Designing a minibinder against the bacterial GTP-binding protein EngB

The site on EngB, a probable GTP-binding protein from bacteria, poses a problem of mixed chemistry. Glycine-rich loops and a neighboring helix expose both hydrophobic side chains and bare backbone, while basic residues stand nearby. A binder must cover the nonpolar surface and also give partners to any polar groups it takes out of water.

Target sequence: MRHIQHIQFIGSFPQAPEETDLPEIAFVGRSNVGKSSAINALLARKKAARVSSRPGRTQGINMFMLDEQLLFVDLPGYGFAKVPVSVKNAWKGMMEGYLFGRSALKLVVVLVDGRHSAQKSDLQLLETFQREGVPHLVVSTKIDRIKRSKRAKHKRILQEGLGIKDIVSFSSETKEGVQKVWDVIEQAIIEP

Starting binder, 63 residues: SLLEELISLYDKLSEEYKEDLIQHMKEFAVFYPTFAGEKKDKKEFEKSFLEEGIHVAKEFLAQ

Folding the sequences together gives this model.
């Protein structure tokens, strides 16, 4: 699959920075879905995405330039139950400001935990993406933690609960799904 | 207390879910400056932090 030679952390931004000529692939998901691990597995690196997880730092849009050809965009996690409404609203404003009307954005990879049934926050996000026409791929993480005999059932439950046809099974540990996600990314980059 | 409740739930989690809870709570801690927009919100942050941990631990145990 694509072998990334050079990864440059561009920065952490409180709002969408000016677009460049490079295509953008964004990553989003509930807190602790394994987003950093999934990004690192896609990059074949151990720590490329660790900057965004430091305690006490302001949440932001983290951008990584890959071989001066492509940007990976690590978006802040969601799904916190006990944050103030102002925090939830700030997250929504940042996300909508980044996601809507951004021609450089070619795909949003939506990570969901494969061990769990459909979560309301994930469903709400997907309904918004479907309504607004945001190109997205749903990726079910941590499938290595599910007994092999039960994986098909878990996948069906997620598909039905989220109202989606396609979901990519993914494990940062085993690398299952890494090539499939890259195949979708490469297709999204060449589409207008 | 909320702390005692959280510790009790945490101790019941598998090692994988213990790690997941710790990581979740580290990510929650990023919101401390937002809670503290006024100086007095430290106690509200601490309460919300513990309540978030209890909430998530219960979700994990229900899996």
């Amino acid at each position: 699959m694509r072998h990334i030679q050079h990864i440059q952390f561009i920065g952490s931004f409180p709002q969408a920075p000016e677009e460049t000529d490079l295509p953008e692939i964004a990553f989003v998901g509930r807190s602790n879905v394994g987003k950093s691990s999934a990004i690192n597995a896609l990059l074949a690196r151990k720590k490329a995405a660790r900057v965004s997880s430091r305690p006490g730092r302001t949440q932001g849009i983290n951008m990584f330039m890959l071989d001066e050809q492509l940007l990976f965009v690590d978006l802040p996690g969601y799904g916190f139950a006990k944050v103030p409404v102002s925090v939830k609203n700030a997250w929504k404003g940042m996300m909508e400001g980044y996601l809507f009307g951004r021609s450089a954005l070619k795909l949003v990879v939506v990570l969901v935990d494969g061990r769990h049934s459909a979560q309301k926050s994930d469903l709400q996000l997907l309904e918004t993406f479907q309504r607004e026409g945001v190109p997205h791929l749903v990726v079910s993480t941590k499938i290595d933690r599910i007994k092999r005999s039960k994986r098909a059932k878990h996948k069906r439950i997620l598909q039905e609960g989220l109202g989606i046809k396609d979901i990519v099974s993914f494990s940062s540990e085993t690398k299952e799904g890494v090539q499939k996600v890259w195949d979708v990314i490469e297709q999204a980059i060449i589409e207008p | 207390s909320l702390l005692e409740e959280l510790i009790s739930l945490y101790d019941k989690l598998s090692e994988e879910y213990k790690e997941d809870l710790i990581q979740h709570m580290k990510e929650f801690a990023v919101f401390y400056p937002t809670f503290a927009g006024e100086k007095k919100d430290k106690k509200e942050f601490e309460k919300s932090f513990l309540e978030e941990g209890i909430h998530v631990a219960k979700e994990f145990l229900a899996q």

The binder initially lays its second and third helices across the site. All structures and binding effects here come from computation, not from measurement. Mutations always refer to the binder, and each design is built on and compared with the template, meaning the best design so far.

Design 1. The combination of p.Leu21Ser, p.Lys26Arg and p.Glu27Asn, compared with the starting template, is predicted to reduce affinity sharply. In the template, Leu21 and Lys26 only graze the target's Asn32 and Pro55, respectively, while Glu27 hydrogen-bonds to its Ser31 and lies against its Phe80. Shortening Glu27 could break that bond, and losing a leucine could loosen the binder's fold. The variant cannot be placed reliably, however, and no single mutation can be blamed.

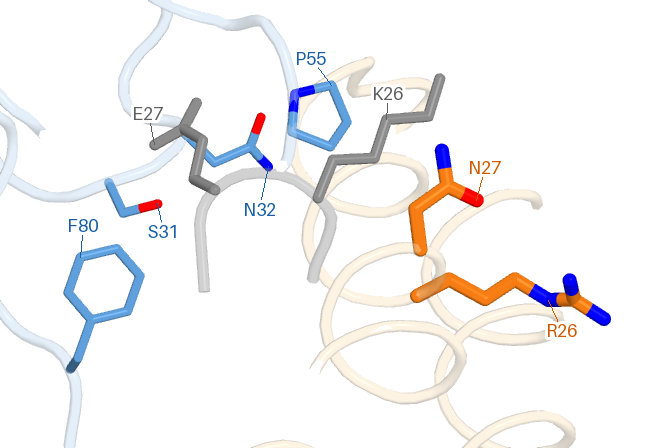
The p.Glu27Asn and p.Lys26Arg variant laid onto the earlier pose, with old side chains in gray, new ones in orange and target Ser31, Asn32, Pro55 and Phe80 in blue. Each close-up shows one of several predicted models, with close polar atoms joined by dashes; the description keeps to bonds found in a majority of the models.

Design 2. What p.Phe28Glu does to predicted binding is weaken it severely. Phe28, on the second helix, rests against the target's Phe80, Lys82 and Val83, and with glutamate there no dependable binding mode emerges. A nearby lysine might seem to invite an acid, but this spot probably needs the ring's nonpolar surface more.

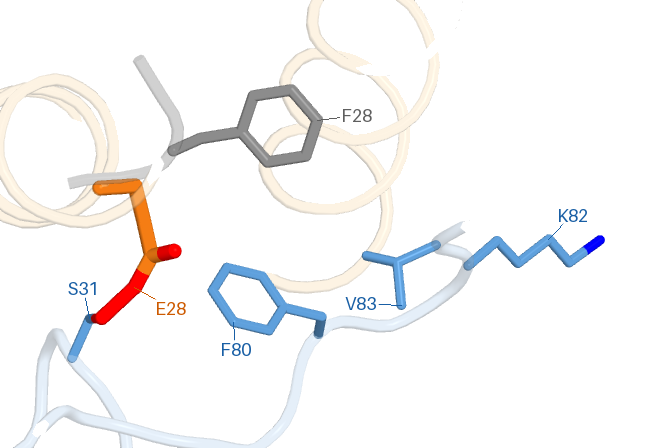
Close-up of p.Phe28Glu with target Ser31, Phe80, Lys82 and Val83.

Design 3. Carrying p.Glu52Arg, the binder is expected to attach much less firmly. From the third helix, Glu52 lies along the target's Phe80, Ala81 and Lys82 and hydrogen-bonds to the backbone of the last two. Arginine still touches Phe80 and Ala81, but bonds to the target's Gly79 backbone instead. A carboxylate can accept hydrogen bonds from backbone NH groups whereas a guanidinium only donates them, which may be why the exchange is a poor one.

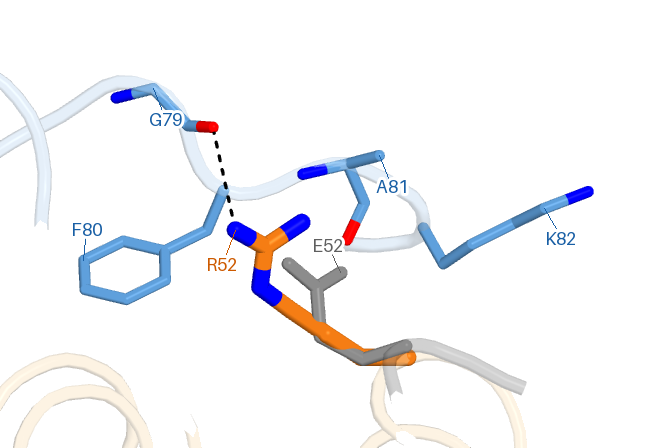
Close-up of p.Glu52Arg with target Gly79, Phe80, Ala81 and Lys82.

Design 4. When p.Phe35Lys is modeled, the stability of the complex is essentially unaffected. In this template Phe35, late in the second helix, touches only the target's Pro84, and lysine finds no lasting partner. The loss looks small, and may be offset as the binder's Phe31 reaches the target's Trp91. The mutation is not kept.

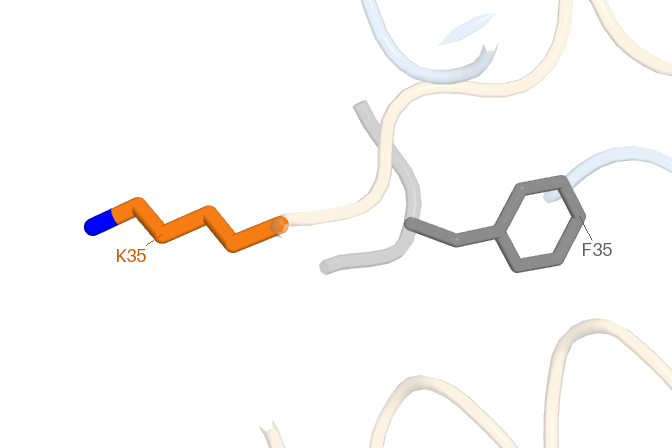
Close-up of p.Phe35Lys with the old binder laid onto the new pose and no target residue near enough to draw.

Design 5. The p.His24Gln mutation, compared with the template, is predicted to enhance affinity. Both side chains hydrogen-bond to the target's Ser31 and touch its Phe80, so the local contacts do not explain the gain. Elsewhere, the binder's Glu16 gains a salt bridge to target Arg115, Glu27 bonds to the target's Asn32 backbone, and Phe31 meets target Gly77, while Tyr17 lets go. The binder seems to seat itself differently. This design becomes the template.

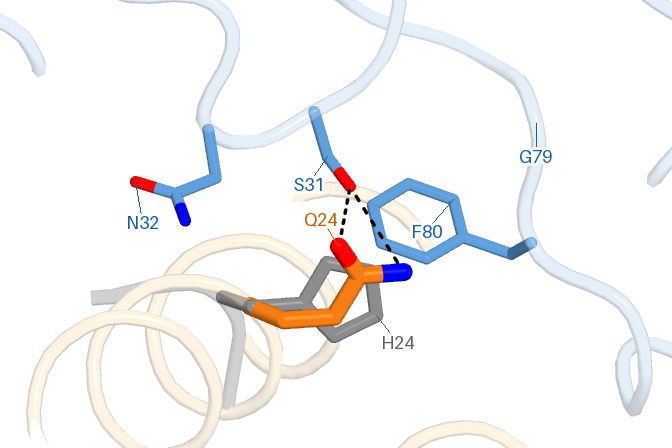
Close-up of p.His24Gln with target Ser31, Asn32, Gly79 and Phe80.

Design 6. What p.His55Tyr does to computed binding is leave it about as it is. Either ring, projecting from the third helix, leans on the target's Ala81 and Lys82. Tyrosine's extra size and hydroxyl find nothing new, and the template keeps histidine.

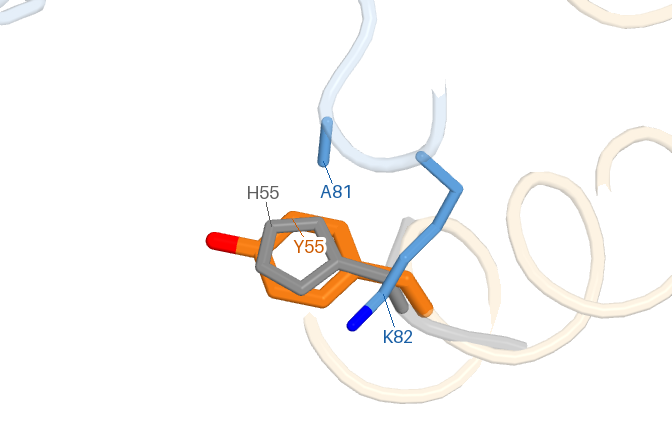
Close-up of p.His55Tyr with target Ala81 and Lys82.

Design 7. Carrying p.Phe35Leu, the binder is predicted to hold on less firmly. In the current template Phe35 has a new setting, nestled among the target's Pro76, Val87, Ala90, Trp91 and Met94. Leucine is hydrophobic too, but misses Pro76 and Met94, so it probably underfills the space. The tolerance for lysine in design 4 belongs to a pose in which the ring does not occupy this pocket.

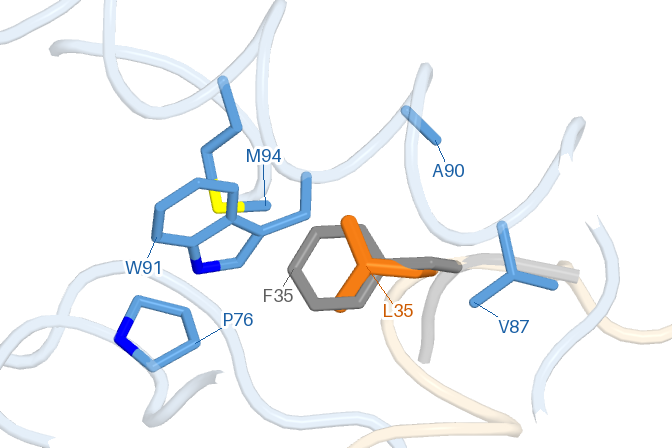
Close-up of p.Phe35Leu with target Pro76, Val87, Ala90, Trp91 and Met94.

Design 8. When p.Phe31Gln is modeled, the complex is strongly destabilized. Phe31, one helical turn before Phe35, sits among the target's Gly77, Phe80, Val83, Val87 and Trp91. Glutamine keeps Phe80 and hydrogen-bonds to the Gly77 backbone, but gives up the valines and the tryptophan, and the binder's Gln24 loses its bond to target Ser31. The new hydrogen bond apparently cannot repay so much lost hydrophobic burial.

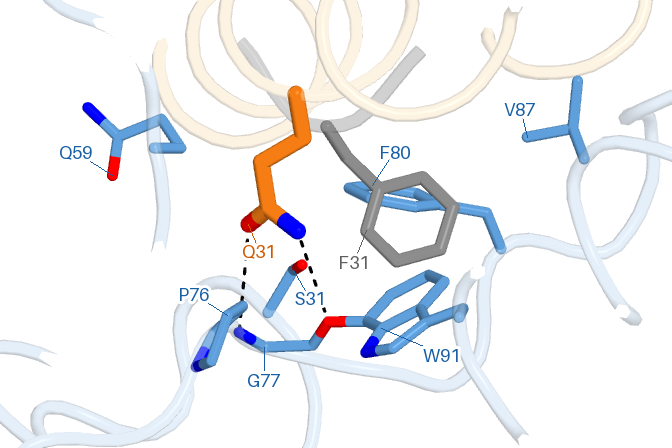
Close-up of p.Phe31Gln with target Pro76, Gly77, Phe80, Val87 and Trp91.

Design 9. Together, p.Gln23Thr, p.Phe31His and p.Tyr32Phe are predicted to reduce affinity greatly relative to the template. Thr23 preserves contact with the target's Asn32, and Phe32 stays on its Pro84 but leaves its Val87. His31, a smaller and more polar ring, reaches only target Pro76 and Phe80. The resemblance to design 8 makes position 31 the main suspect, although these mutations are not separated.

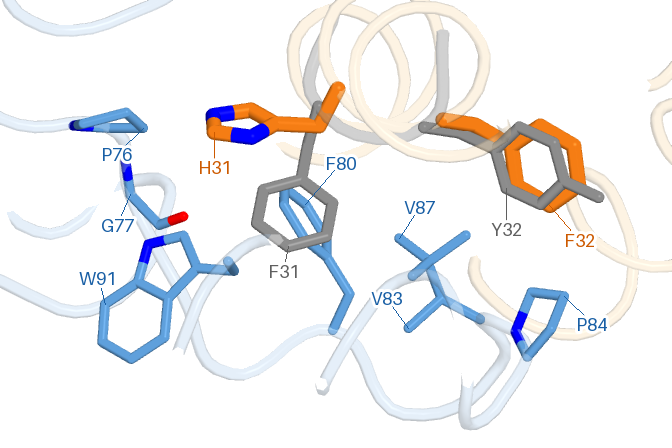
Close-up of p.Phe31His and p.Tyr32Phe with target Pro76, Phe80, Val83, Pro84, Val87 and Trp91.

Design 10. What p.Asp20Ser, p.Gln24His and p.Lys40Ile jointly do to predicted binding is strengthen it. Ser20 keeps a hydrogen bond to the target's Asn32 but gives up aspartate's salt bridge to its Arg115. The restored His24, like glutamine, bonds to target Ser31 and touches Phe80, and it fits more closely against the serine. Position 40, in a binder loop, makes no persistent target contact as either residue. These contacts do not account for the gain, and this comparison cannot assign credit. All three mutations pass into the template.

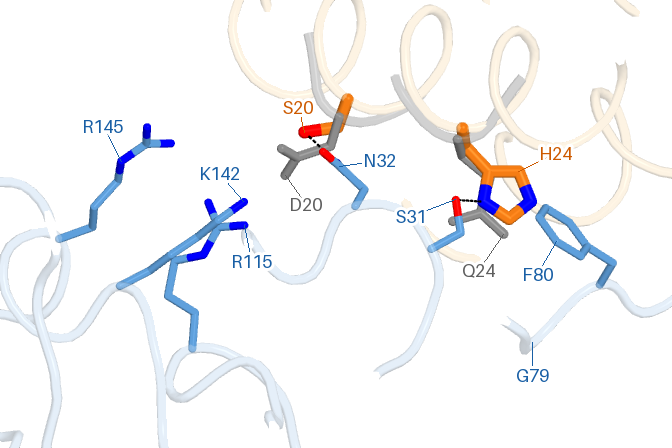
Close-up of p.Gln24His and p.Asp20Ser with target Ser31, Asn32, Phe80 and Arg115.

Design 11. Carrying p.Glu52Lys, the binder is expected to attach far less firmly. Glutamate again bonds to the backbone of the target's Ala81 and Lys82, whereas the lysine variant has no credible pose. Like arginine, lysine cannot accept those hydrogen bonds, and repulsion from the target's Lys82 may add to the cost.

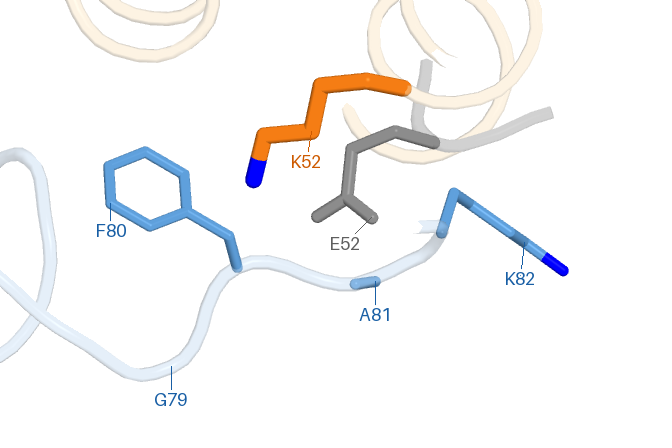
Close-up of p.Glu52Lys with target Gly79, Phe80, Ala81 and Lys82.

Design 12. When p.Phe31Glu is modeled, the complex loses a great deal of stability. Of the target residues surrounding the ring, glutamate retains only Phe80. Polar contacts rearrange elsewhere, with the binder's Glu19 pairing with target Arg145 in place of Glu16, but bring no rescue. As with glutamine, the likely problem is a polar group in a nonpolar pocket, this time with a charge to desolvate.

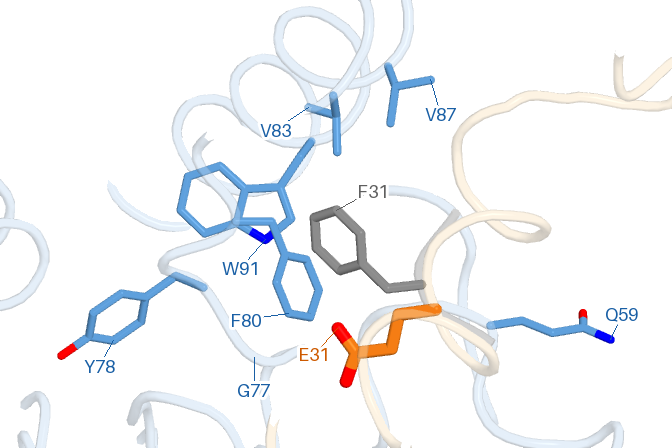
Close-up of p.Phe31Glu with target Gly77, Phe80, Val83, Val87 and Trp91.

Design 13. The p.Glu51Asp mutation, compared with the template, is predicted to roughly preserve affinity. Both acids touch the target's Lys82 from the third helix, so side-chain length seems to matter little here. The template retains glutamate.

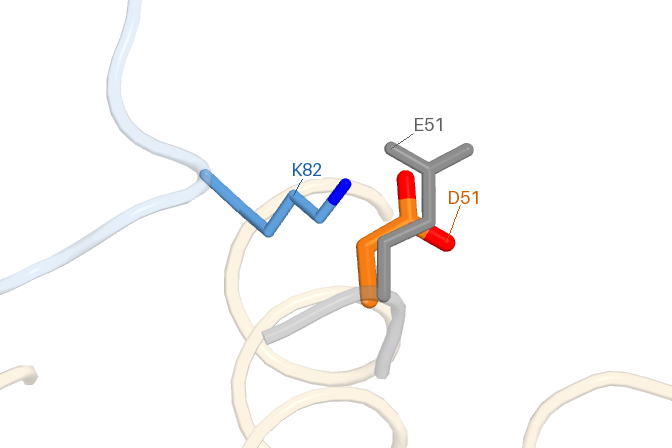
Close-up of p.Glu51Asp with target Lys82.

Design 14. What p.Ser20Asp does to modeled binding is strengthen it. Aspartate holds the hydrogen bond that serine makes to the target's Asn32 and recovers the salt bridge to its Arg115, while the binder's Val30 gains contact with target Thr58. A short acid serving both a polar and a basic partner plausibly explains the gain, and design 10 probably improves despite its serine. This design becomes the template.

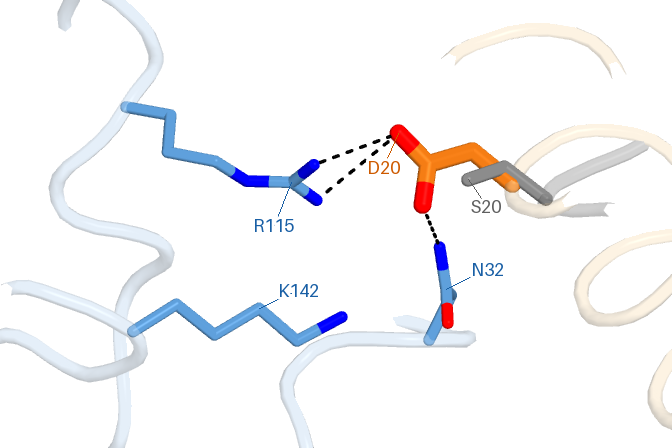
Close-up of p.Ser20Asp with target Asn32, Arg115 and Lys142.

Design 15. Carrying p.Phe35Tyr, the binder is predicted to attach less firmly. Tyrosine stays among the target's Val87, Ala90, Trp91 and Met94, but loses Pro76, and its hydroxyl gains no hydrogen bond to the target. Taken with leucine, this suggests a pocket closely matched to phenylalanine in both size and polarity.

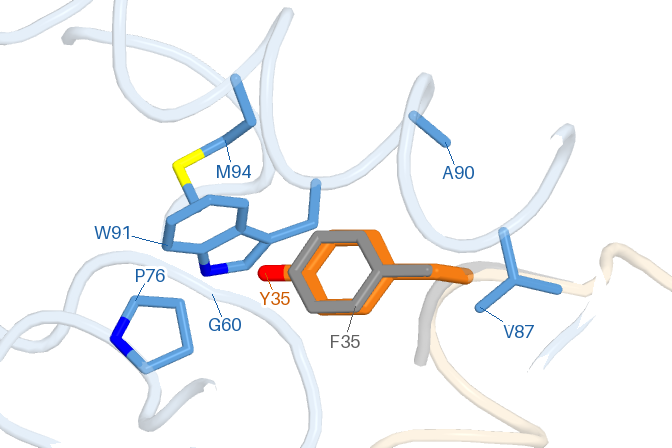
Close-up of p.Phe35Tyr with target Pro76, Val87, Ala90, Trp91 and Met94.

Design 16. When p.Glu27Met, p.Phe31Arg and p.His55Met are modeled together, the complex is heavily destabilized. Met27 lacks glutamate's hydrogen bonds to the target's Ser31 and Asn32 backbone, and only brushes the surface. Arg31 meets target Pro76 and Phe80 but not the rest of the pocket, and Met55 keeps target Ala81 while losing Lys82. Both polar and hydrophobic contacts suffer, so the damage cannot be apportioned.

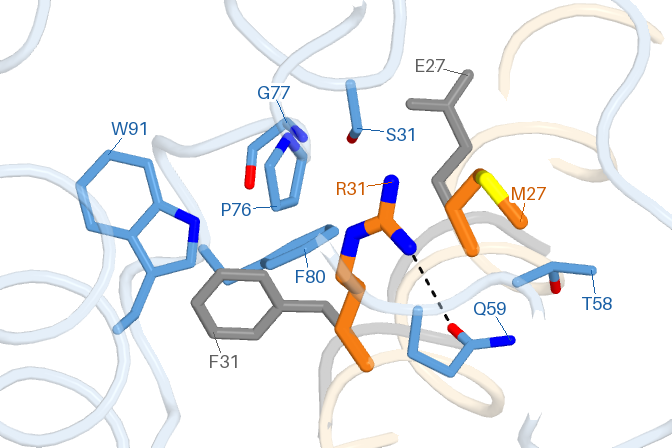
Close-up of p.Phe31Arg and p.Glu27Met with target Ser31, Pro76, Gly77, Phe80 and Trp91.

Design 17. The p.Glu52Leu mutation, compared with the template, is predicted to reduce affinity. Leucine still covers the target's Phe80 and Ala81 but cannot hydrogen-bond to the loop, and the binder's Ser48 also loses its bond to the target's Lys82 backbone. Since leucine is neutral, charge repulsion cannot be the whole story at this position.

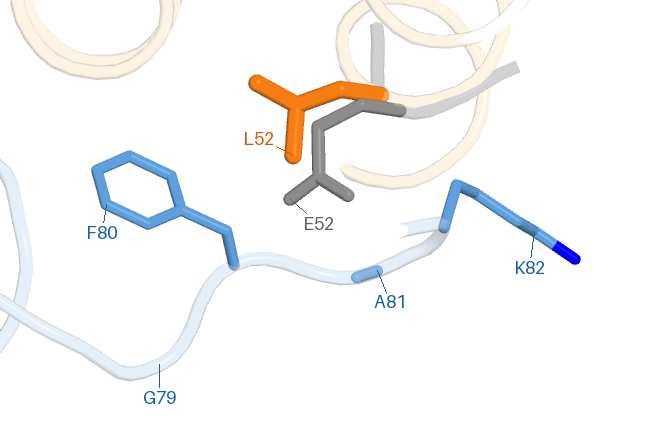
Close-up of p.Glu52Leu with target Gly79, Phe80, Ala81 and Lys82.

Design 18. What p.Glu52Val does to predicted binding is weaken it drastically. Valine forfeits the same hydrogen bonds as leucine and hardly reaches the target's Phe80 and Ala81, while the binder's Phe28 and Phe31 slip from target Val83 and Gly77, respectively. Glutamate thus appears to contribute through its length as well as its carboxylate.

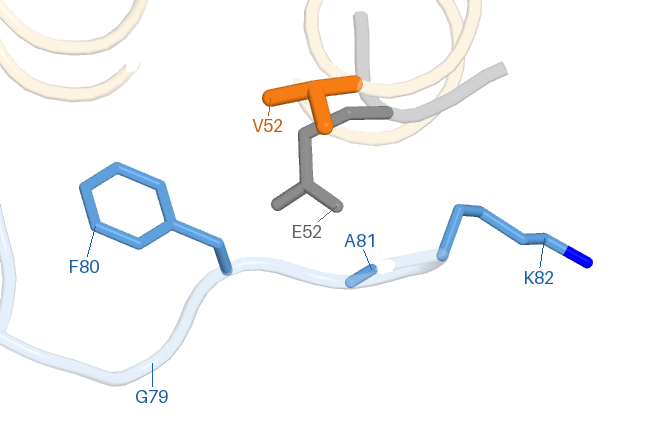
Close-up of p.Glu52Val with target Gly79, Phe80, Ala81 and Lys82.

The best overall is design 14: SLLEELISLYDKLSEEYKEDLIQHMKEFAVFYPTFAGEKIDKKEFEKSFLEEGIHVAKEFLAQ

Its interface is modeled with confidence, and it is predicted to bind far better than the starting design. Yet because positions 20 and 24 both return to their original residues, the only net mutation is p.Lys40Ile, which this comparison isolates. Ile40 has no steady contact with EngB, so its own contacts cannot explain the gain. It may influence the binder's loop or the seating of the helices, since Phe35 moves from target Pro84 into the pocket beside Trp91. That pocket is also occupied in the template that carries only p.His24Gln, so isoleucine is not the sole route there.

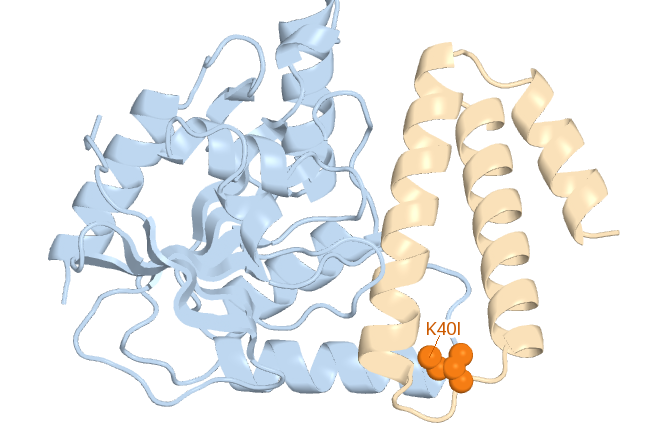
The whole final complex, with the target in pale blue, the binder in pale orange and the side chain that differs from the start as orange spheres.

For this target, the predictions favor a hydrophobic center held between specific polar contacts. On the binder's second helix, Phe28 covers target Phe80 and Val83, Phe31 extends to Val87 and Trp91, and Phe35 fills the space between Pro76 and Met94. On the third helix, Glu52 grips the backbone of target Ala81 and Lys82. Position 20 favors aspartate over serine, pairing with target Asn32 and Arg115. His24 and Glu27 supply hydrogen bonds to target Ser31, although glutamine also serves at 24 and Glu27 is never tested alone. Away from the interface, isoleucine is favored over lysine at 40, while positions 51 and 55 tolerate the modest changes tried singly.

The predictions argue against polar or charged replacements at 28 and 31, against leucine or tyrosine at 35 once that pocket is engaged, and against basic or aliphatic residues in place of Glu52.